Fitting an antibody to an aromatic patch on a translation factor

This site on a translation factor mixes aromatic rings and isoleucines with charged side chains, mostly acidic. A binder must cover the greasy surfaces while offering partners to any polar groups it hides from water. The structures here are computed, and every outcome is judged from their modelled interfaces rather than measured.

Target: MSFLKRLFRRSGEIASKKPVGKFKVDSVLDDGAISGEVLDGIIYSGYKLKPKGKKIVVPIMKIMRGKEEIEFAIEYDRVILLPEDKLKVEEGEILEVYAS

Starting antibody Fv: VH: EVQLQESGPSLVKPSQTLSLTCSVTGDSISRQAYSWIRKFPGNKLEYMGYILPRGSTKYHPSLKSRISITRDTSKNQYYLQLNSVTTEDTATYYCASFLLEVWGAGTTVTVSS VL: DIVLTQSPATLSVTPGDSVSLSCRASQSIDKKLHWYQQKSHESPRLLIKYTSKLASGIPSRFSGSGSGTDFTLSINSVETEDFGMYFCQQFSSTSMTFGGGTKLEIK

In silico complex, binder last:
Amino acid sequence: MSFLKRLFRRSGEIASKKPVGKFKVDSVLDDGAISGEVLDGIIYSGYKLKPKGKKIVVPIMKIMRGKEEIEFAIEYDRVILLPEDKLKVEEGEILEVYAS
Amino acid sequence: EVQLQESGPSLVKPSQTLSLTCSVTGDSISRQAYSWIRKFPGNKLEYMGYILPRGSTKYHPSLKSRISITRDTSKNQYYLQLNSVTTEDTATYYCASFLLEVWGAGTTVTVSS
Amino acid sequence: DIVLTQSPATLSVTPGDSVSLSCRASQSIDKKLHWYQQKSHESPRLLIKYTSKLASGIPSRFSGSGSGTDFTLSINSVETEDFGMYFCQQFSSTSMTFGGGTKLEIK
């Protein structure tokens, strides 16, 4: 029960009032991983992805550069984000990133 | 807005441990990463290391055996410890936000007998 | 390790002159190059982030350009408050380094 309540709170709750970064989607992989480029800000593992205009907010579990896991990504980095749950996003979409 | 202020001793003897505190206001240190930087006589800057929102750290390789960065989230402070100092550690020490957009005022530490 | 080489080490100018400061990286850092000013007895101040993005509150006479390994900070019509040290800095997931600095002084 508490896990499900936490999921519902995650989908409607953002840790900060403003996004701290932006991520442009290049492609979405079969496992739900999202390849793309950091356009703005700093993205740390544990931050949250939010498609613009949607209420769904999903934590970033890992950031990958090639096969190496990295702890953060900054503007101009091309990385793969592994979200906790699959997001419906499209190529070219700009995702907002929120602090945890 | 975020503000940072260093505190600690201005004089440390060789072989001792240098301990500095950075007090942060206007943001929670558990939400962002924070850094330590120093400026040597002669205007050379060195990025010493950082502490990430989840508490993990990374250090300049030349300091890795002597440096520790820690924090106390209840006090909203993070700390620098530098062991086994020599006169070559004489510098002005700064705390700063991760990408160095906000800096503390700096504190000058002299290592001398 | 990524080495940033700044040139010249010292630049003597008269107020009103326009100047360019160079920073060269030992390997490509894309546009992840940032510029700082430090006046005597002050903390460093961010001028330019990501090569060309003017930081908040910085006068428009400052500008940055470059990519890859060669970067330039330009000051159009130097003012008396501009004298001091200028540092370039790079920041990546693997390293964080500063250049050796350029001193801008009145002559």
């Amino acid at each position: 029960m508490s896990f499900l309540k936490r999921l519902f709170r995650r989908s409607g709750e953002i840790a900060s009032k403003k996004p701290v970064g932006k991520f442009k989607v290049d492609s979405v992989l079969d496992d739900g991983a999202i390849s793309g480029e950091v356009l703005d800000g700093i993205i740390y593992s544990g931050y949250k992805l939010k498609p613009k205009g949607k209420k769904i907010v999903v934590p970033i579990m890992k950031i990958m550069r090639g096969k190496e896991e990295i702890e953060f990504a900054i503007e101009y980095d091309r990385v793969i984000l592994l979200p906790e749950d699959k997001l419906k996003v499209e190529e070219g979409e700009i995702l907002e990133v929120y602090a945890s | 807005e975020v503000q940072l202020q260093e505190s600690g001793p201005s004089l440390v003897k060789p072989s001792q441990t240098l301990s500095l505190t950075c007090s942060v206001t206007g943001d929670s240190i558990s939400r962002q990463a924070y850094s330590w930087i120093r400026k040597f006589p002669g205007n050379k800057l060195e990025y010493m290391g950082y502490i990430l929102p989840r508490g993990s750290t990374k250090y300049h390789p030349s300091l890795k055996s002597r440096i520790s960065i820690t924090r106390d989230t209840s006090k909203n402070q993070y700390y620098l410890q530098l062991n086994s100092v020599t006169t070559e550690d004489t510098a002005t020490y700064y705390c700063a936000s991760f990408l160095l957009e906000v800096w503390g005022a700096g504190t000058t530490v002299t290592v001398s007998s | 390790d990524i080495v940033l080489t700044q040139s010249p080490a010292t630049l003597s100018v008269t107020p009103g002159d326009s100047v360019s400061l160079s920073c060269r990286a030992s390997q490509s850092i894309d546009k992840k190059l940032h510029w700082y000013q430090q006046k005597s007895h002050e903390s460093p101040r961010l001028l330019i982030k990501y090569t060309s993005k003017l930081a908040s509150g910085i006068p428009s006479r400052f500008s940055g350009s470059g990519s890859g390994t060669d970067f330039t900070l330009s000051i159009n019509s130097v003012e008396t408050e501009d004298f001091g040290m200028y540092f370039c800095q790079q920041f990546s997931s693997t390293s964080m380094t500063f250049g050796g600095g350029t001193k801008l002084e009145i002559k």

H: and L: mark the antibody's heavy and light chains, and target residues have no prefix. Numbering is sequential along each chain. Each design is built from and compared with the best so far, called the reference, which is initially the starting Fv.

Q: What does H:Y50H/L:Y50F do, replacing a tyrosine in both CDR-H2 and CDR-L2?

A: It gives a predicted loss. Histidine gives up the faint touch of H:Y50 on F72, and H:F98 loses contact with I42. Phenylalanine still lies against E75 and Y76, as L:Y50 does. The lost contacts belong to the heavy chain, but either mutation could be responsible.

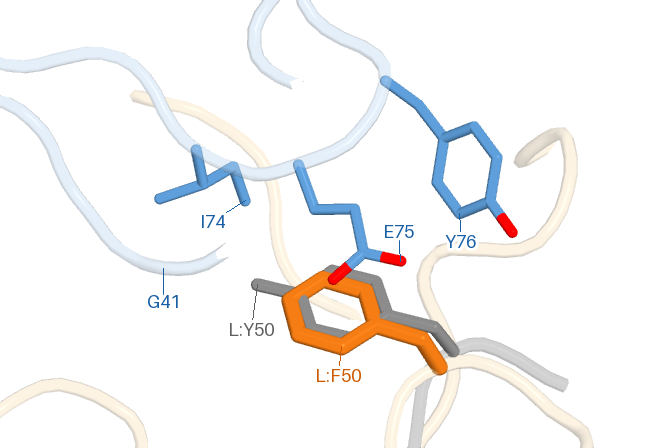
L:Y50F is shown near I74, E75 and Y76, with the old side chain gray, the new one orange and target residues blue. Only one of the repeated predictions is pictured each time, with dashes for its possible hydrogen bonds; only those that persist from model to model count as bonds in the text.

Q: How does H:A33P/L:Y50M, in CDR-H1 and CDR-L2, fare?

A: The predicted loss is large. In the reference, H:A33 rests against Y44 and L:Y50 against E75 and Y76, but the variant cannot be placed reliably. Proline constrains the backbone and removes its amide hydrogen, while methionine replaces a flat ring with a flexible chain. Either might spoil the fit.

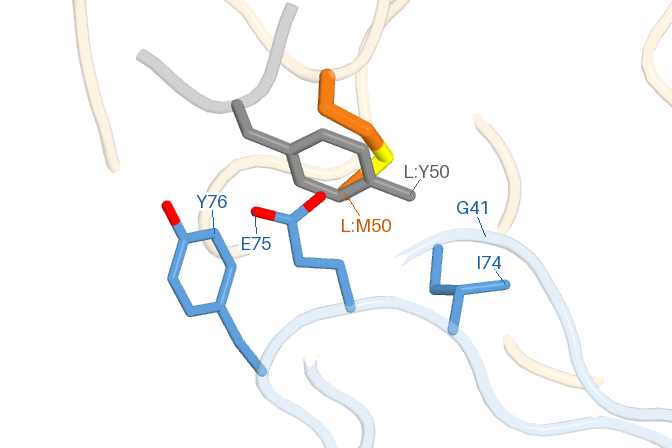
L:Y50M is shown with G41, I74, E75 and Y76.

Q: What follows from H:A33G, which removes a methyl group from CDR-H1?

A: A predicted gain follows, and this design becomes the reference. Alanine's packing against Y44 gives way to a hydrogen bond from glycine's backbone to the same residue. H:Q32 also settles against Y44, and H:L99 reaches I74. Removing the methyl probably lets the loop approach more closely.

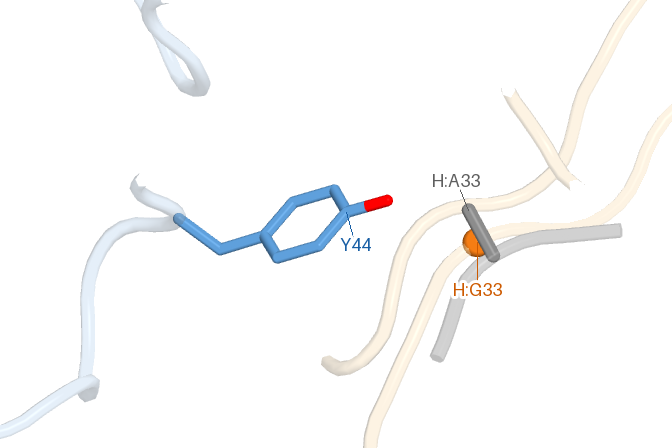
H:A33G is shown beside Y44.

Q: What about H:R54K/H:F98W, in CDR-H2 and CDR-H3?

A: This pair brings a large predicted loss. H:R54 meets S45 in the reference, and H:F98 lies against Y44 and F72. The variant has no dependable binding arrangement. Tryptophan may be too bulky beside those rings, although the change to lysine could also contribute.

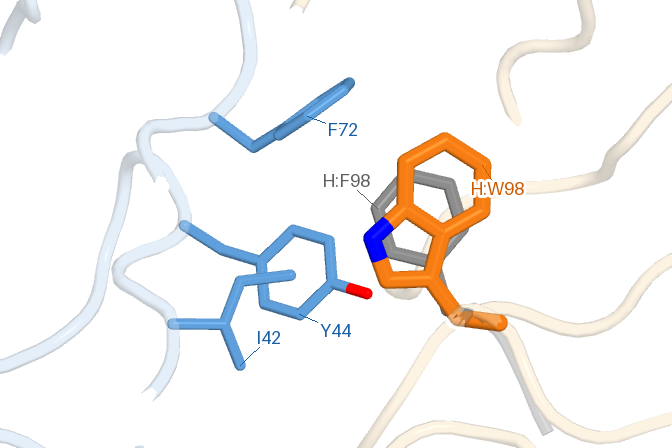
H:F98W is shown with I42, Y44 and F72.

Q: How do the same loops respond to H:P53A/H:F98N?

A: They suffer a large predicted loss, and the model finds no convincing placement. Both original residues touch Y44, and H:F98 also covers F72. Alanine gives up proline's rigidity, and asparagine puts a small polar amide in place of an aromatic face. Both plausibly weaken the nonpolar enclosure around Y44.

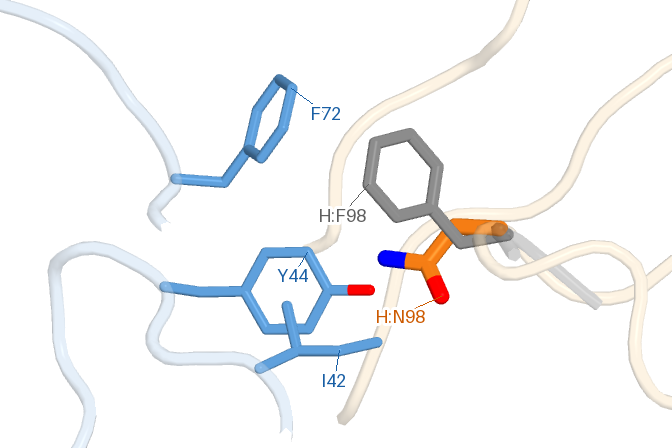
H:F98N is shown with I42, Y44 and F72, the variant laid onto the earlier design's pose.

Q: What is the effect of H:G33I/L:K31S, in the first CDR of each chain?

A: The result is a large predicted loss, with the antibody's position left uncertain. Branched isoleucine may obstruct the approach that lets the H:G33 backbone bond to Y44. Serine may also be too short to replace the contact of L:K31 with Y76. This design cannot separate the two effects.

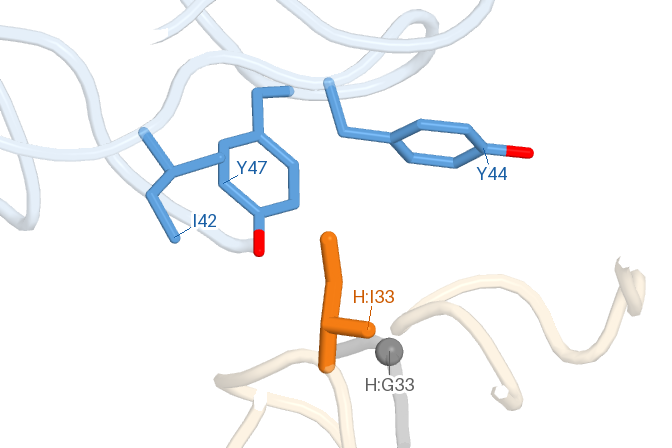
H:G33I is shown with I42, Y44 and Y47.

Q: How does H:L99G/L:Y50F, in CDR-H3 and CDR-L2, compare with the reference?

A: It shows a predicted loss. H:L99 covers I42 and I74, whereas glycine only grazes I42. The new phenylalanine keeps the contacts with E75 and Y76 and adds I74, which L:F91 now meets too. The missing leucine is a plausible cause, but both designs containing L:Y50F fall behind, so the tyrosine hydroxyl may also matter.

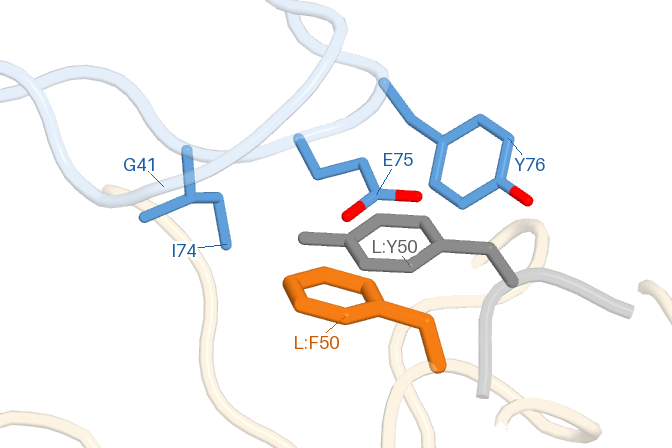
L:Y50F is shown with G41, I74, E75 and Y76.

Q: What happens with H:R31L/L:S93Q, in CDR-H1 and CDR-L3?

A: A predicted gain makes this the new reference. L:S93 hydrogen-bonds to R65. The longer glutamine instead lies along R65 and F72, bonding to D77 and the backbone of F72. Leucine gives up the packing and hydrogen bond between H:R31 and A15, but its backbone keeps the bond to Y47. H:Q32 loosens its contact with Y44. Glutamine's reach is an attractive explanation, though neither mutation is tested alone.

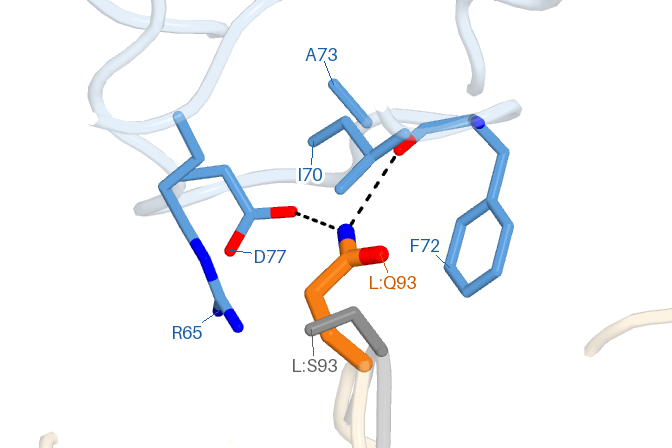
L:S93Q is shown with R65, I70, F72 and D77.

Q: Where does H:Q32I/L:Q93R, in those same loops, lead?

A: It leads to a predicted loss. Isoleucine sits against Y44, where H:Q32 only brushes Y44 and Y47, and H:L52 picks up F72. However, arginine keeps none of the contacts of L:Q93, and L:F91 loses F72. A positive charge near R65 may be unwelcome, and the added packing evidently does not compensate.

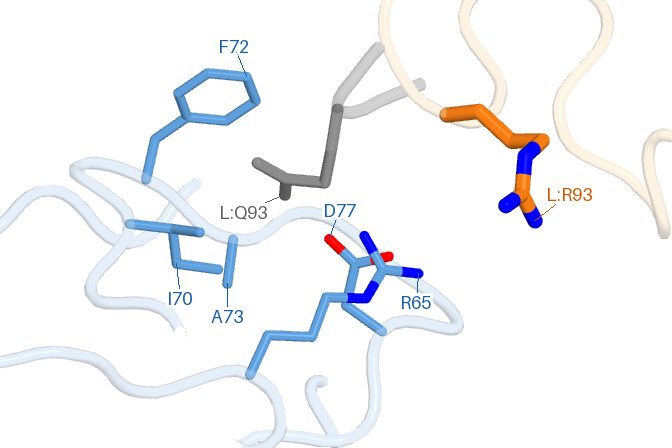
L:Q93R is shown with R65, I70, F72 and D77.

Q: What comes of L:D30G/L:K32H, which replaces two charged residues in CDR-L1?

A: The pair earns a predicted gain and is carried into the reference. L:K32 touches Y76 and forms a salt bridge with D77. Histidine instead fits against I74 and Y76 and hydrogen-bonds to the backbone of E75. The salt bridge disappears, as does the bond from L:Q93 to D77, so a compact polar ring may be worth more here than a charge pair. Neither L:D30 nor its replacement holds a lasting target contact, but glycine could help by changing the loop's shape or removing an acid near an acidic surface.

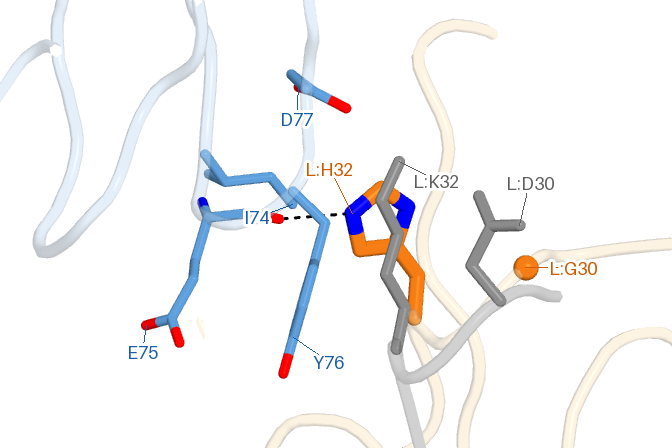
L:D30G/L:K32H is shown with I74, E75, Y76 and D77.

Q: What does L:Y50E do on its own in CDR-L2?

A: It causes a large predicted loss. Tyrosine spreads across I74, E75 and Y76. With glutamate, the antibody docks differently, and the new acid ends up near the similarly charged E71. Losing the ring and bringing negative charge to an acidic region probably both count against it.

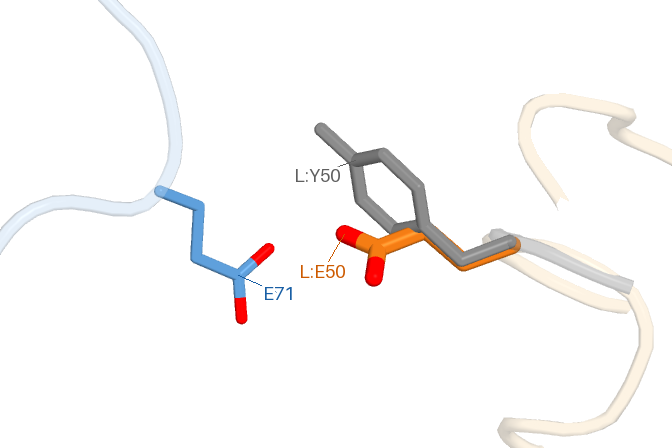
L:Y50E is shown with E71, the old binder laid onto the new pose.

Q: How does L:S92N in CDR-L3 perform?

A: The prediction is essentially unchanged, and the reference stays. Serine and asparagine both merely skim F72. L:Q93 regains its hydrogen bond to D77, which suggests that this bond alone adds little.

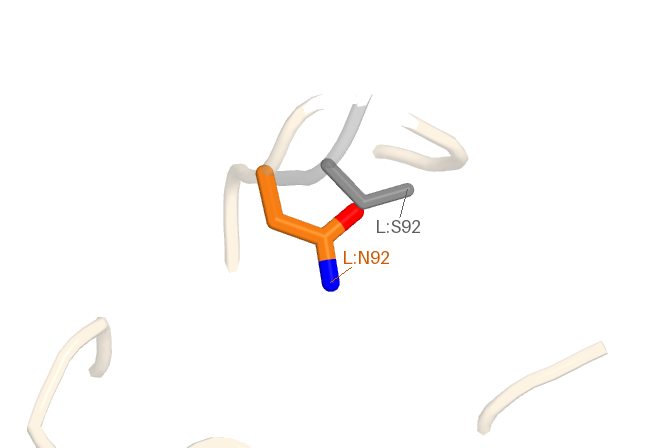
L:S92N is shown with no target residue close enough to draw.

Q: What results from H:G33D/H:L52I, in CDR-H1 and CDR-H2?

A: A large predicted loss results. Aspartate touches Y44 and hydrogen-bonds to it, replacing glycine's backbone bond. Isoleucine keeps leucine's contacts with Y44 and E71, and H:P53 gains Y47. These contacts do not explain the loss. The cost of burying a carboxylate is one possibility, and strain from isoleucine's different branching is another.

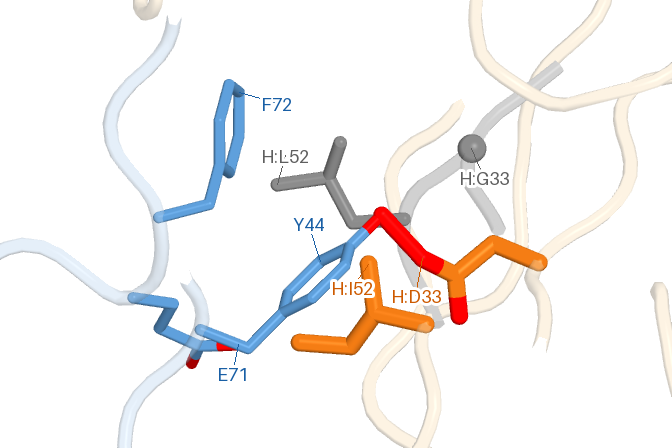
H:G33D/H:L52I is shown with Y44, E71 and F72.

Q: What is the outcome of L:S52N/L:T94D, in CDR-L2 and CDR-L3?

A: Neither a gain nor a loss is predicted, so the reference stands. L:S52 and its replacement both lack a persistent target contact. So does L:T94, but aspartate there forms a salt bridge with R65, with no evident net benefit.

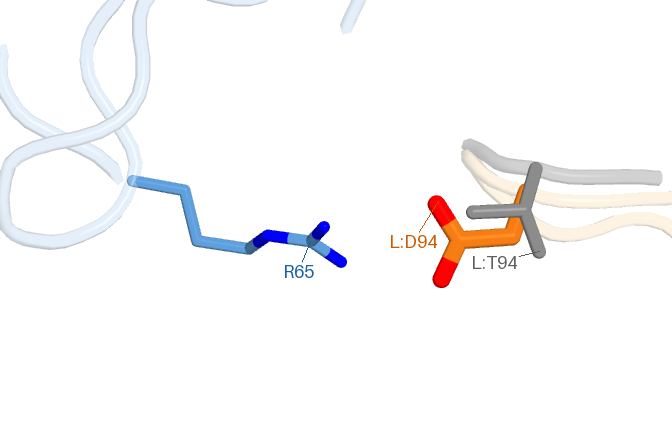
L:T94D, from the paired mutations, is shown with R65.

Q: And L:T94D by itself?

A: The prediction again stays level, and the mutation is not kept. This time aspartate, like threonine, fails to engage the target consistently. The bridge to R65 therefore looks like a fragile contact.

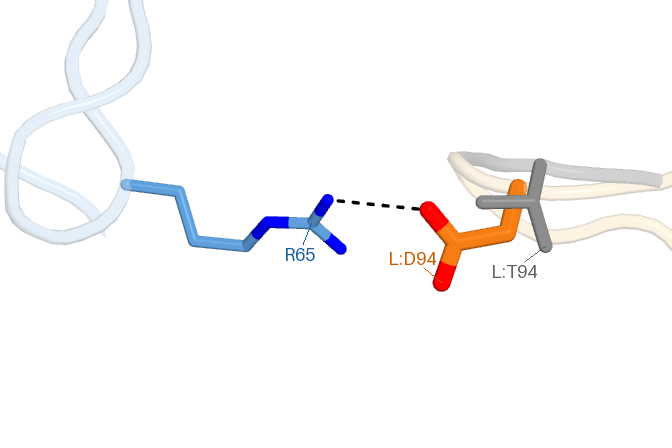
L:T94D, as a single mutation, is shown with R65.

The best design overall is H:R31L/H:A33G/L:D30G/L:K32H/L:S93Q. It shows a large predicted gain over the start, and its interface is modelled with confidence.

Final Fv: VH: EVQLQESGPSLVKPSQTLSLTCSVTGDSISLQGYSWIRKFPGNKLEYMGYILPRGSTKYHPSLKSRISITRDTSKNQYYLQLNSVTTEDTATYYCASFLLEVWGAGTTVTVSS VL: DIVLTQSPATLSVTPGDSVSLSCRASQSIGKHLHWYQQKSHESPRLLIKYTSKLASGIPSRFSGSGSGTDFTLSINSVETEDFGMYFCQQFSQTSMTFGGGTKLEIK

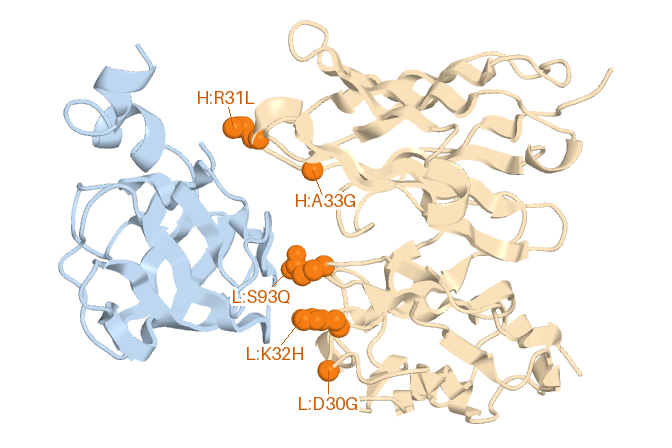
The whole final complex is shown with the target pale blue, the binder pale orange and side chains that differ from the start as orange spheres.

On the heavy chain, the predictions favor a close, largely nonpolar fit around Y44. H:G33 has the clearest support, since glycine improves on alanine as a single mutation and bonds to Y44 through its backbone. H:L52, H:P53 and aromatic H:F98 surround that tyrosine. H:F98 also covers I42 and F72, while aliphatic H:L99 covers I42 and I74. Hydrogen bonds join the H:L31 backbone to Y47 and H:S56 to E71.

On the light chain, they favor rings at L:Y50 and L:H32 against the stretch from I74 to Y76, and a neutral amide at L:Q93 against I70 and F72. Both L:H32 and L:Q93 bond to the target's backbone, though each arrives with a companion mutation. L:K31 rests on Y76, and L:K53 pairs with E75.

The predictions argue directly against glutamate in place of L:Y50. Less certainly, because the evidence comes from paired mutations, they discourage larger residues at H:G33, tryptophan or asparagine at H:F98, glycine at H:L99 and arginine at L:Q93. Overall, they favor snug packing and backbone hydrogen bonds over additional salt bridges.